Designing an antibody Fv against quinol monooxygenase from Larsenimonas

Target sequence: MSITVIATIEAEEAHEKTVEKALRDVVSPSRDDAGCEMYVLSRDEDNSSLFVMLERWKDRSALKAHEQTPHYKTLMSTLKGKLVSVDIQVLDVLI

Starting Fv, with heavy (HC) and light (LC) chains each numbered sequentially: VH: QVQLQESGPGLVKPSETLSLTCTVSGGSGSISKFNWGWIRQPPGKGLEWIGSIDKNGKTYYNPSLKSRVTISVDTSKNQFSLKMNSMTAADTAVYYCARIGKLKDPGNPSIVTLFFLYWGQGTLVTVSS VL: QSALTQPPSVSGAPGQRVAISCTGSSALIGPYKPVHWYQQLPRTAPKLLIYGGEFRRSGVPDRFSGSQSGTSASLVITGLQPEDEADYFCQSYEQSRKIVVFGTGTKVTVL

In silico complex, binder last:
Amino acid sequence: MSITVIATIEAEEAHEKTVEKALRDVVSPSRDDAGCEMYVLSRDEDNSSLFVMLERWKDRSALKAHEQTPHYKTLMSTLKGKLVSVDIQVLDVLI
Amino acid sequence: QVQLQESGPGLVKPSETLSLTCTVSGGSGSISKFNWGWIRQPPGKGLEWIGSIDKNGKTYYNPSLKSRVTISVDTSKNQFSLKMNSMTAADTAVYYCARIGKLKDPGNPSIVTLFFLYWGQGTLVTVSS
Amino acid sequence: QSALTQPPSVSGAPGQRVAISCTGSSALIGPYKPVHWYQQLPRTAPKLLIYGGEFRRSGVPDRFSGSQSGTSASLVITGLQPEDEADYFCQSYEQSRKIVVFGTGTKVTVL
């Protein structure tokens, strides 16, 4: 069963540009991960520090494997200490 | 910049219900995108968390206050509110609203922590006959 | 009954180092349970200084630092300034019970 992931990420004000760059840089290699069906970075229209990563994976095993990749671990390392809020929803795709 | 402003009565009689509203303004957009909390501070004393409401509308309350507290959101007015029943002199305090930050542990994303990013100025509520 | 204990007061002369401890149970402070710190200037609202155990909020001088070990956390102020005279509170989140716990508070006096 395919899954949707919605990751909402808010950067600390002083780190907004660094966070955006790190999020941009992870997109291309993540799209190449096995089972990745969609990986789209967006920014809130009103809050420039608020980002959303919209993802689709063929199953939970694909998502778990993505979280073990070097580019994901590099992202997590770069974001450390630069965020003030993170919310992640994992959803079963119905249609 | 995000601004939070508490409003409501400064004086409440014993046994009555306190009703406070927090109005959110400035740069962050809709109140429904974030998590919100209420904290109080009796004069000369420390901080006490009252409760929180998450962006999904789920509420969390201090167990010592849970039976008398309700937190709600009005997205059309960009406001969230606190109601506290059965007020006593012990409830005299400055009441703060705040926006909550939430982080997850990178090694175990099921592990979370919460903290208070932005605070209102506070409003003194005195319970006196 | 969750509690975070702080000394009631600490003091130092301008330029000195002061440290504020925050101790609690393993449910409140630990490797995956970071402590957050707030400064409250007289007659003002608290302001977040340190979150996630060690990360400074934007605009907070680097003379403020946070660390933790075991079930204890510490806020250190180096190069103490007169404007640092305030109350300081630690805070953690007890996830298993979904409750927020503030420390007892510490008054910092600049001599």

All structures and binding changes here come from a computational model assessing predicted interfaces, not from measurement.

1. What happens with HC Gly27→Phe and LC Phe55→Tyr?

Prediction: The modelled interface deteriorates. HC Gly27 in CDR-H1 grazes target Asp46 and Asn47, whereas Phe finds no lasting partner. In CDR-L2, Tyr rests against target Lys80 and Gly81 just as Phe does. These contacts do not clearly explain the decline.

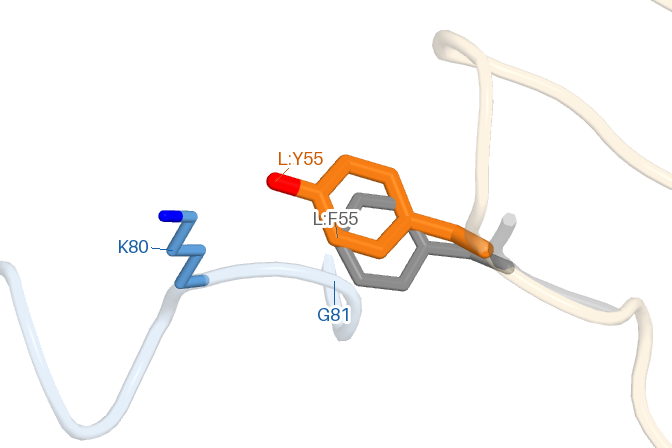
LC Phe55→Tyr beside target Lys80 and Gly81, with the old side chain gray, the new one orange and target residues blue. In every panel, a dashed line is a polar contact in that particular model; a bond that most other predictions lack is treated as absent in the text.

2. How does a mutant with HC Leu103→Arg and LC Ser58→Asn fare?

Prediction: It is expected to be a far weaker binder. HC Leu103 in CDR-H3 lies against target Leu83 and Val84, while LC Ser58 in CDR-L2 hydrogen-bonds to target Glu12 and the Ala14 backbone. The mutant cannot be placed reliably, so its contacts are unknown. A charge may suit the hydrophobic patch poorly, but either change could be responsible.

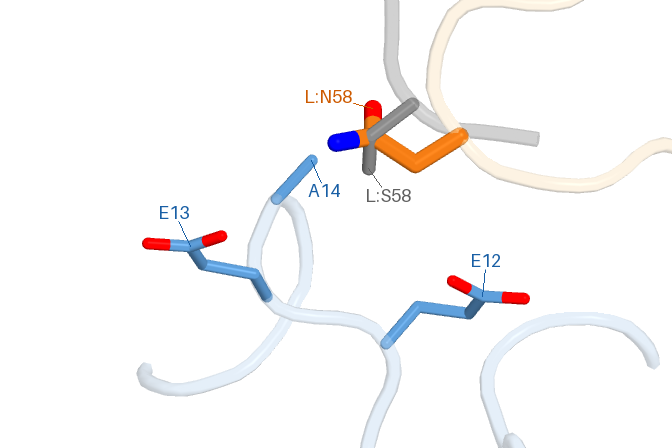
LC Ser58→Asn with target Glu12, Glu13 and Ala14.

3. What follows from LC Tyr51→Phe and LC Ser58→Ala?

Prediction: Predicted affinity falls sharply. Each change removes a hydroxyl: that of framework LC Tyr51 bonds to the backbone of target Leu83, and that of LC Ser58 to target Glu12. Losing these bonds may matter, though no dependable structure of the mutant emerges to confirm it.

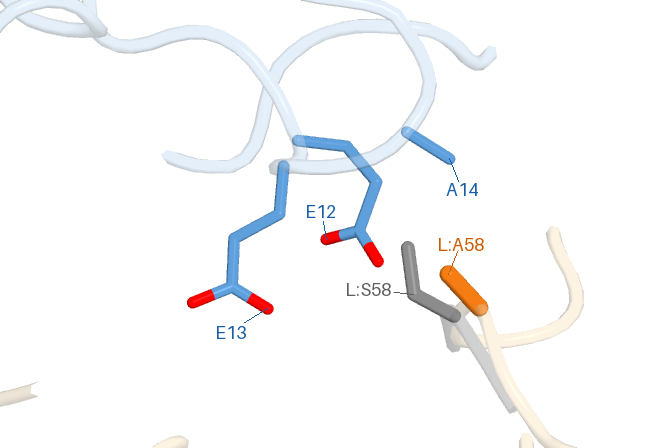
LC Ser58→Ala, overlaid on the parent's pose, with target Glu12, Glu13 and Ala14.

4. What do HC Lys33→Arg and HC Tyr118→Phe do?

Prediction: Predicted affinity decreases. Arg preserves the CDR-H1 salt bridge to target Asp44, and HC position 118 in CDR-H3 merely trades a glancing contact with target Glu13 for one with Glu10. Neither contact accounts for the loss.

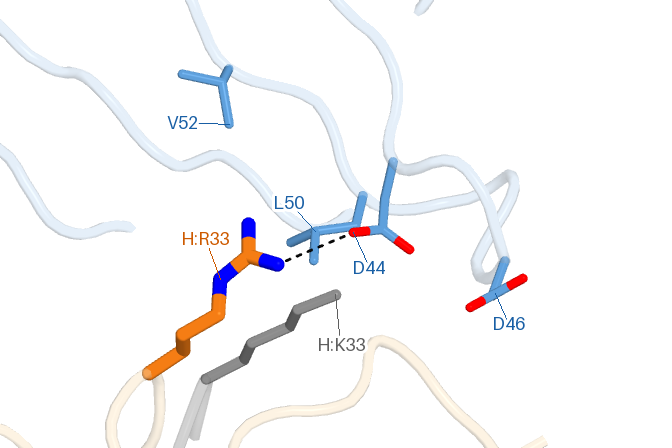
HC Lys33→Arg with target Asp44, Asp46, Leu50 and Val52.

5. What is the effect of HC Lys58→Arg with HC Asp105→Lys?

Prediction: The modelled interface improves, and both changes enter the parent sequence. Neither position, in CDR-H2 and CDR-H3 respectively, holds a steady target contact before or after. Nearby, however, HC Leu103 gains packing against target Ser85 and Val86, and HC Lys104 forms a backbone-to-backbone hydrogen bond with that valine. LC Ser58 loses its bond to target Ala14. The benefit may come indirectly from CDR-H3 settling along the target strand, and cannot be assigned to either change alone.

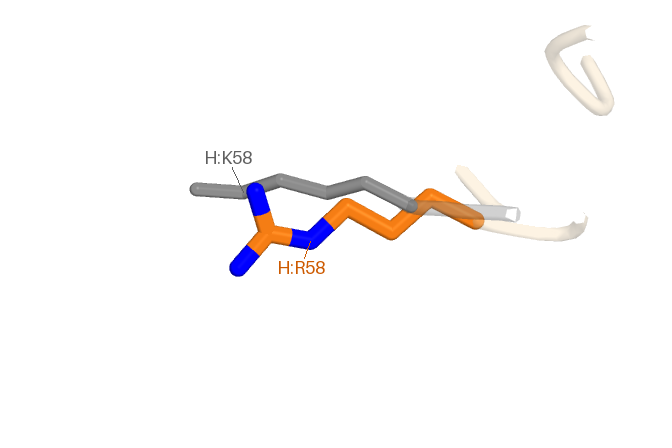
HC Lys58→Arg, with no target residue near enough to draw.

6. How does HC Gly107→Leu compare with the parent sequence?

Prediction: This mutant is expected to be a weaker binder. The CDR-H3 glycine only brushes target Glu67, while Leu presses against it. A hydrophobic side chain may be a poor partner for that carboxylate, or the loop may need glycine's flexibility.

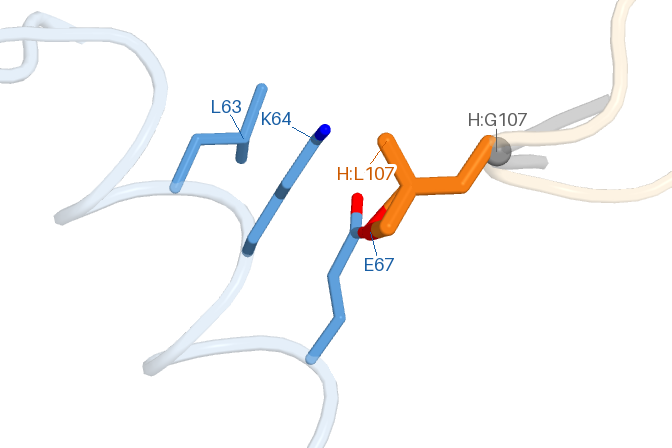
HC Gly107→Leu with target Leu63, Lys64 and Glu67.

7. What comes of HC Pro106→Phe?

Prediction: Predicted affinity rises, and the change is kept. At this CDR-H3 position, Pro contacts target Ile88, whereas Phe also reaches Ile9, Met76, Leu79, Leu83 and Val86. The ring appears to fill a hydrophobic pocket between helix and strands. HC Pro109 also settles against target Ile88, although HC Lys102 loses its backbone bond with target Val84.

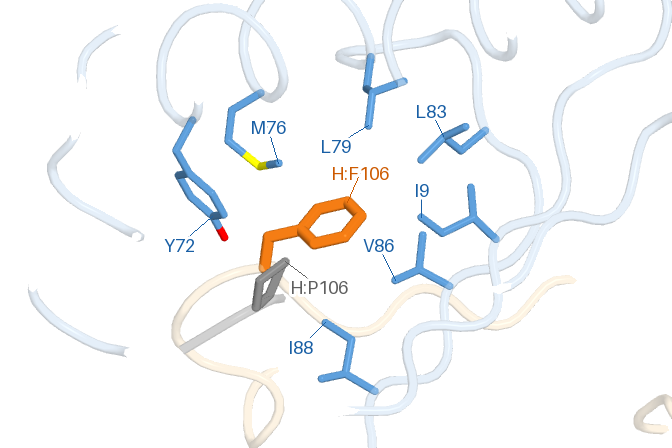
HC Pro106→Phe among target Ile9, Tyr72, Met76, Leu79, Leu83, Val86 and Ile88.

8. What happens with HC Ser28→Tyr and HC Lys104→Arg?

Prediction: The modelled interface deteriorates. Tyr turns a faint CDR-H1 contact with target Asn47 into packing. Arg lies along target Val86, Asp87 and Ile88 and bonds to the Val86 backbone, but lacks lysine's backbone-to-backbone pairing there. The salt bridges from HC Lys104 and HC Lys55 to target Asp87 also disappear. These losses may outweigh the gains, which include HC Lys102 bonding with target Val84 and Asp87.

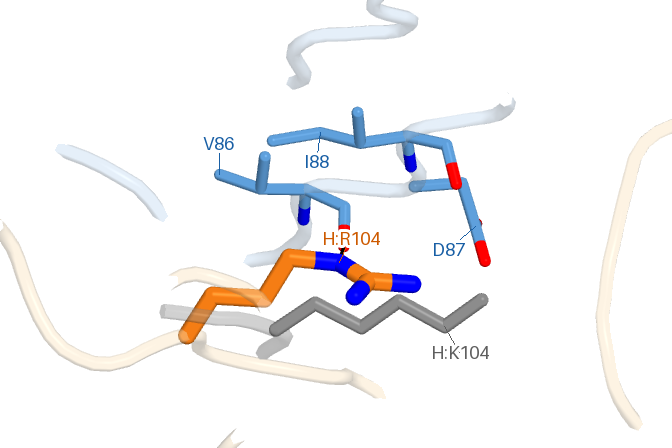
HC Lys104→Arg with target Val86, Asp87 and Ile88.

9. What if HC Lys104→Arg is paired with LC Phe55→Asn?

Prediction: Predicted affinity falls steeply. Arg again gives up the backbone pairing with target Val86, and the same salt bridges to Asp87 go. Asn only skims target Gly81, where Phe covers both Lys80 and Gly81, and HC Phe106 loses contact with target Ile9 and Leu83. The larger drop than in mutant 8 suggests that the LC ring is useful, though no mutant isolates it.

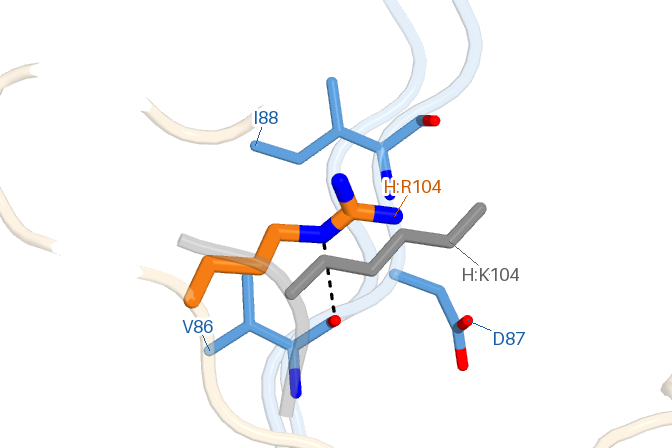
HC Lys104→Arg beside target Val86, Asp87 and Ile88.

10. What does HC Gly101→Arg do?

Prediction: The mutant is expected to be a much weaker binder. This CDR-H3 glycine sits just within reach of target Val84 and Ser85. With Arg, the model finds no trustworthy arrangement of the complex, plausibly because a long side chain has no room so near the strand.

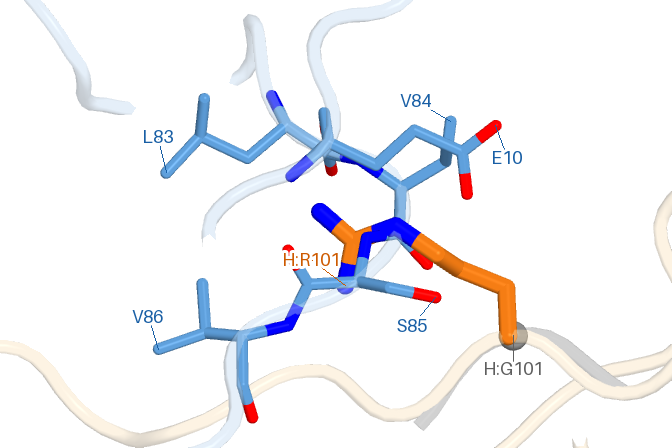
HC Gly101→Arg, overlaid on the parent's pose, with target Glu10 and Leu83 through Val86.

11. How do HC Phe34→Tyr and HC Lys104→Ser fare together?

Prediction: Predicted affinity increases, and both join the parent sequence. In CDR-H1, Phe lightly touches target Glu10, Asn47 and Leu50, whereas Tyr hydrogen-bonds to Asn47. Neighbouring HC Lys33 adds packing against target Asp44 and a salt bridge to Asp46. Ser gives up the salt bridge to target Asp87 but keeps the backbone pairing with Val86, adding packing and another hydrogen bond there. Either new hydroxyl, or both, could explain the gain.

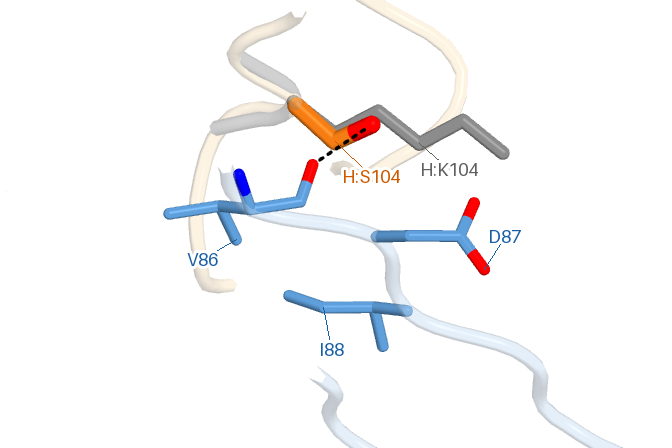
HC Lys104→Ser with target Val86, Asp87 and Ile88.

12. What is the effect of HC Lys102→Arg?

Prediction: Predicted affinity is about the same, so the parent sequence stays. Arg retains the CDR-H3 backbone bonds to target Ser85 and Val86, adding one to Val84 and a salt bridge to Asp87. The extra contacts bring no evident advantage.

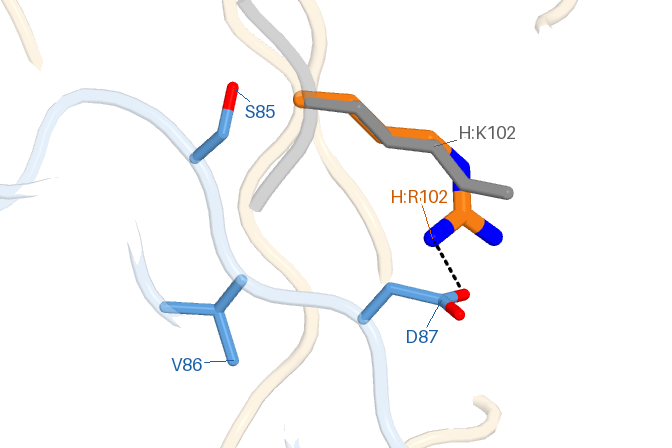
HC Lys102→Arg with target Ser85, Val86 and Asp87.

13. What follows from HC Lys33→Asp and HC Ser104→Met?

Prediction: The modelled interface deteriorates greatly. Asp forfeits the salt bridges to target Asp44 and Asp46 and puts a negative charge beside Asp44. Met lies against target Val86 and Asp87 without serine's hydrogen bonds, and HC residues 102 and 103 lose some of their hold on the strand. Charge repulsion and disturbed pairing may both contribute.

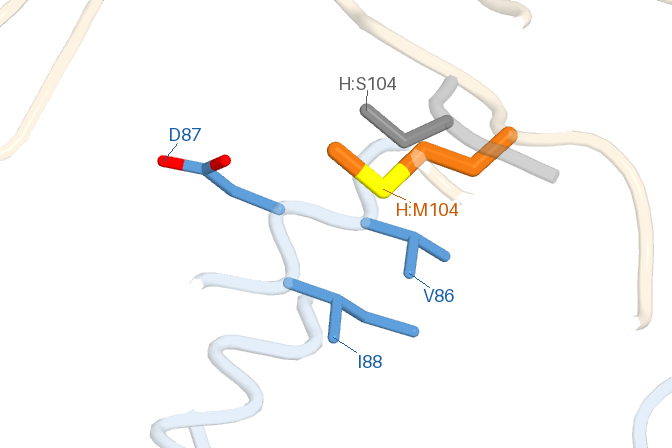
HC Ser104→Met with target Val86, Asp87 and Ile88.

14. What comes of HC Lys102→Asn?

Prediction: Predicted affinity holds roughly steady, and Lys is retained. Asn keeps the backbone bonds to target Ser85 and Val86 and adds one to Val84. Since Lys, Arg and Asn fare alike, this position probably works mainly through its backbone.

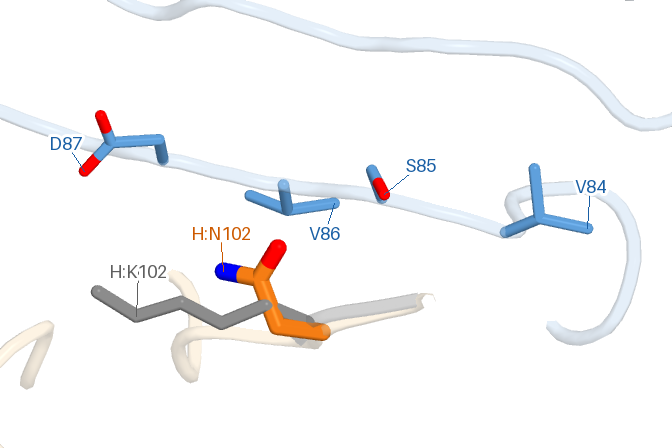
HC Lys102→Asn with target Val84 through Asp87.

15. What does LC Ser58→Gly do?

Prediction: There is little change in predicted affinity, and Ser stays. Gly loses the side-chain hydrogen bond to target Glu12 but keeps the backbone one, so the hydroxyl seems dispensable. This casts suspicion on HC Leu103→Arg and LC Tyr51→Phe in mutants 2 and 3, although those have a different parent sequence and other residues at LC position 58.

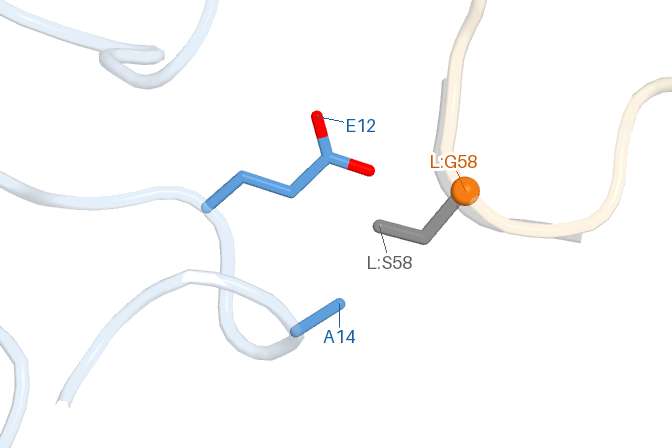
LC Ser58→Gly with target Glu12 and Ala14.

The best design overall is mutant 11, which is expected to be a far stronger binder than the starting Fv and has a confidently modelled interface. It carries HC Phe34→Tyr, Lys58→Arg, Lys104→Ser, Asp105→Lys and Pro106→Phe, with the LC unchanged.

Final sequence: VH: QVQLQESGPGLVKPSETLSLTCTVSGGSGSISKYNWGWIRQPPGKGLEWIGSIDKNGRTYYNPSLKSRVTISVDTSKNQFSLKMNSMTAADTAVYYCARIGKLSKFGNPSIVTLFFLYWGQGTLVTVSS VL: QSALTQPPSVSGAPGQRVAISCTGSSALIGPYKPVHWYQQLPRTAPKLLIYGGEFRRSGVPDRFSGSQSGTSASLVITGLQPEDEADYFCQSYEQSRKIVVFGTGTKVTVL

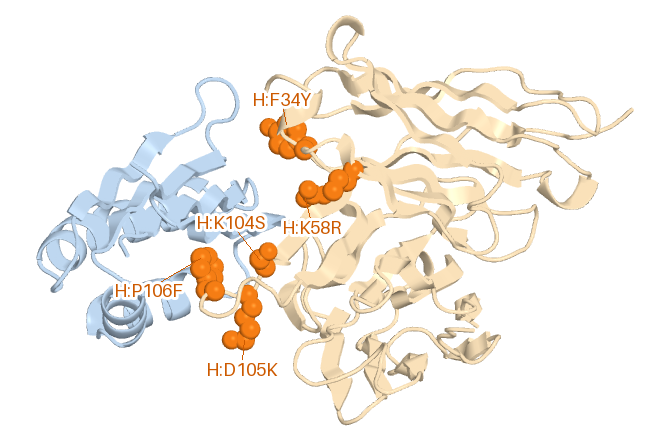
The whole final complex, with the target pale blue, the binder pale orange and side chains that differ from the start as orange spheres.

The predictions favor a binder whose CDR-H3 runs along target Val84 to Ile88. That means tiny Gly at HC 101, backbone hydrogen bonds from HC 102, hydrophobic Leu at HC 103, small polar Ser at HC 104, and an aromatic ring at HC 106 reaching toward target Met76 and Leu79. HC Phe115 and Leu117 cover target Val84, while HC Arg58 and Lys105 are favored as a pair despite lacking steady contacts.

Around this core, the favored design meets acidic residues with positive charges: HC Lys33 for target Asp44 and Asp46, HC Lys55 for target Asp87, HC Arg99 for target Glu10, and LC Arg57 for target Glu12. It also has hydrogen-bonding tyrosines at HC 34 and LC 51, and Phe at LC 55. The predictions argue against Arg at HC 101 and Leu at HC 107. From paired changes only, they also disfavor an acid at HC 33, Arg at HC 103, Arg or Met at HC 104, and removing the LC Tyr51 hydroxyl or the LC Phe55 ring.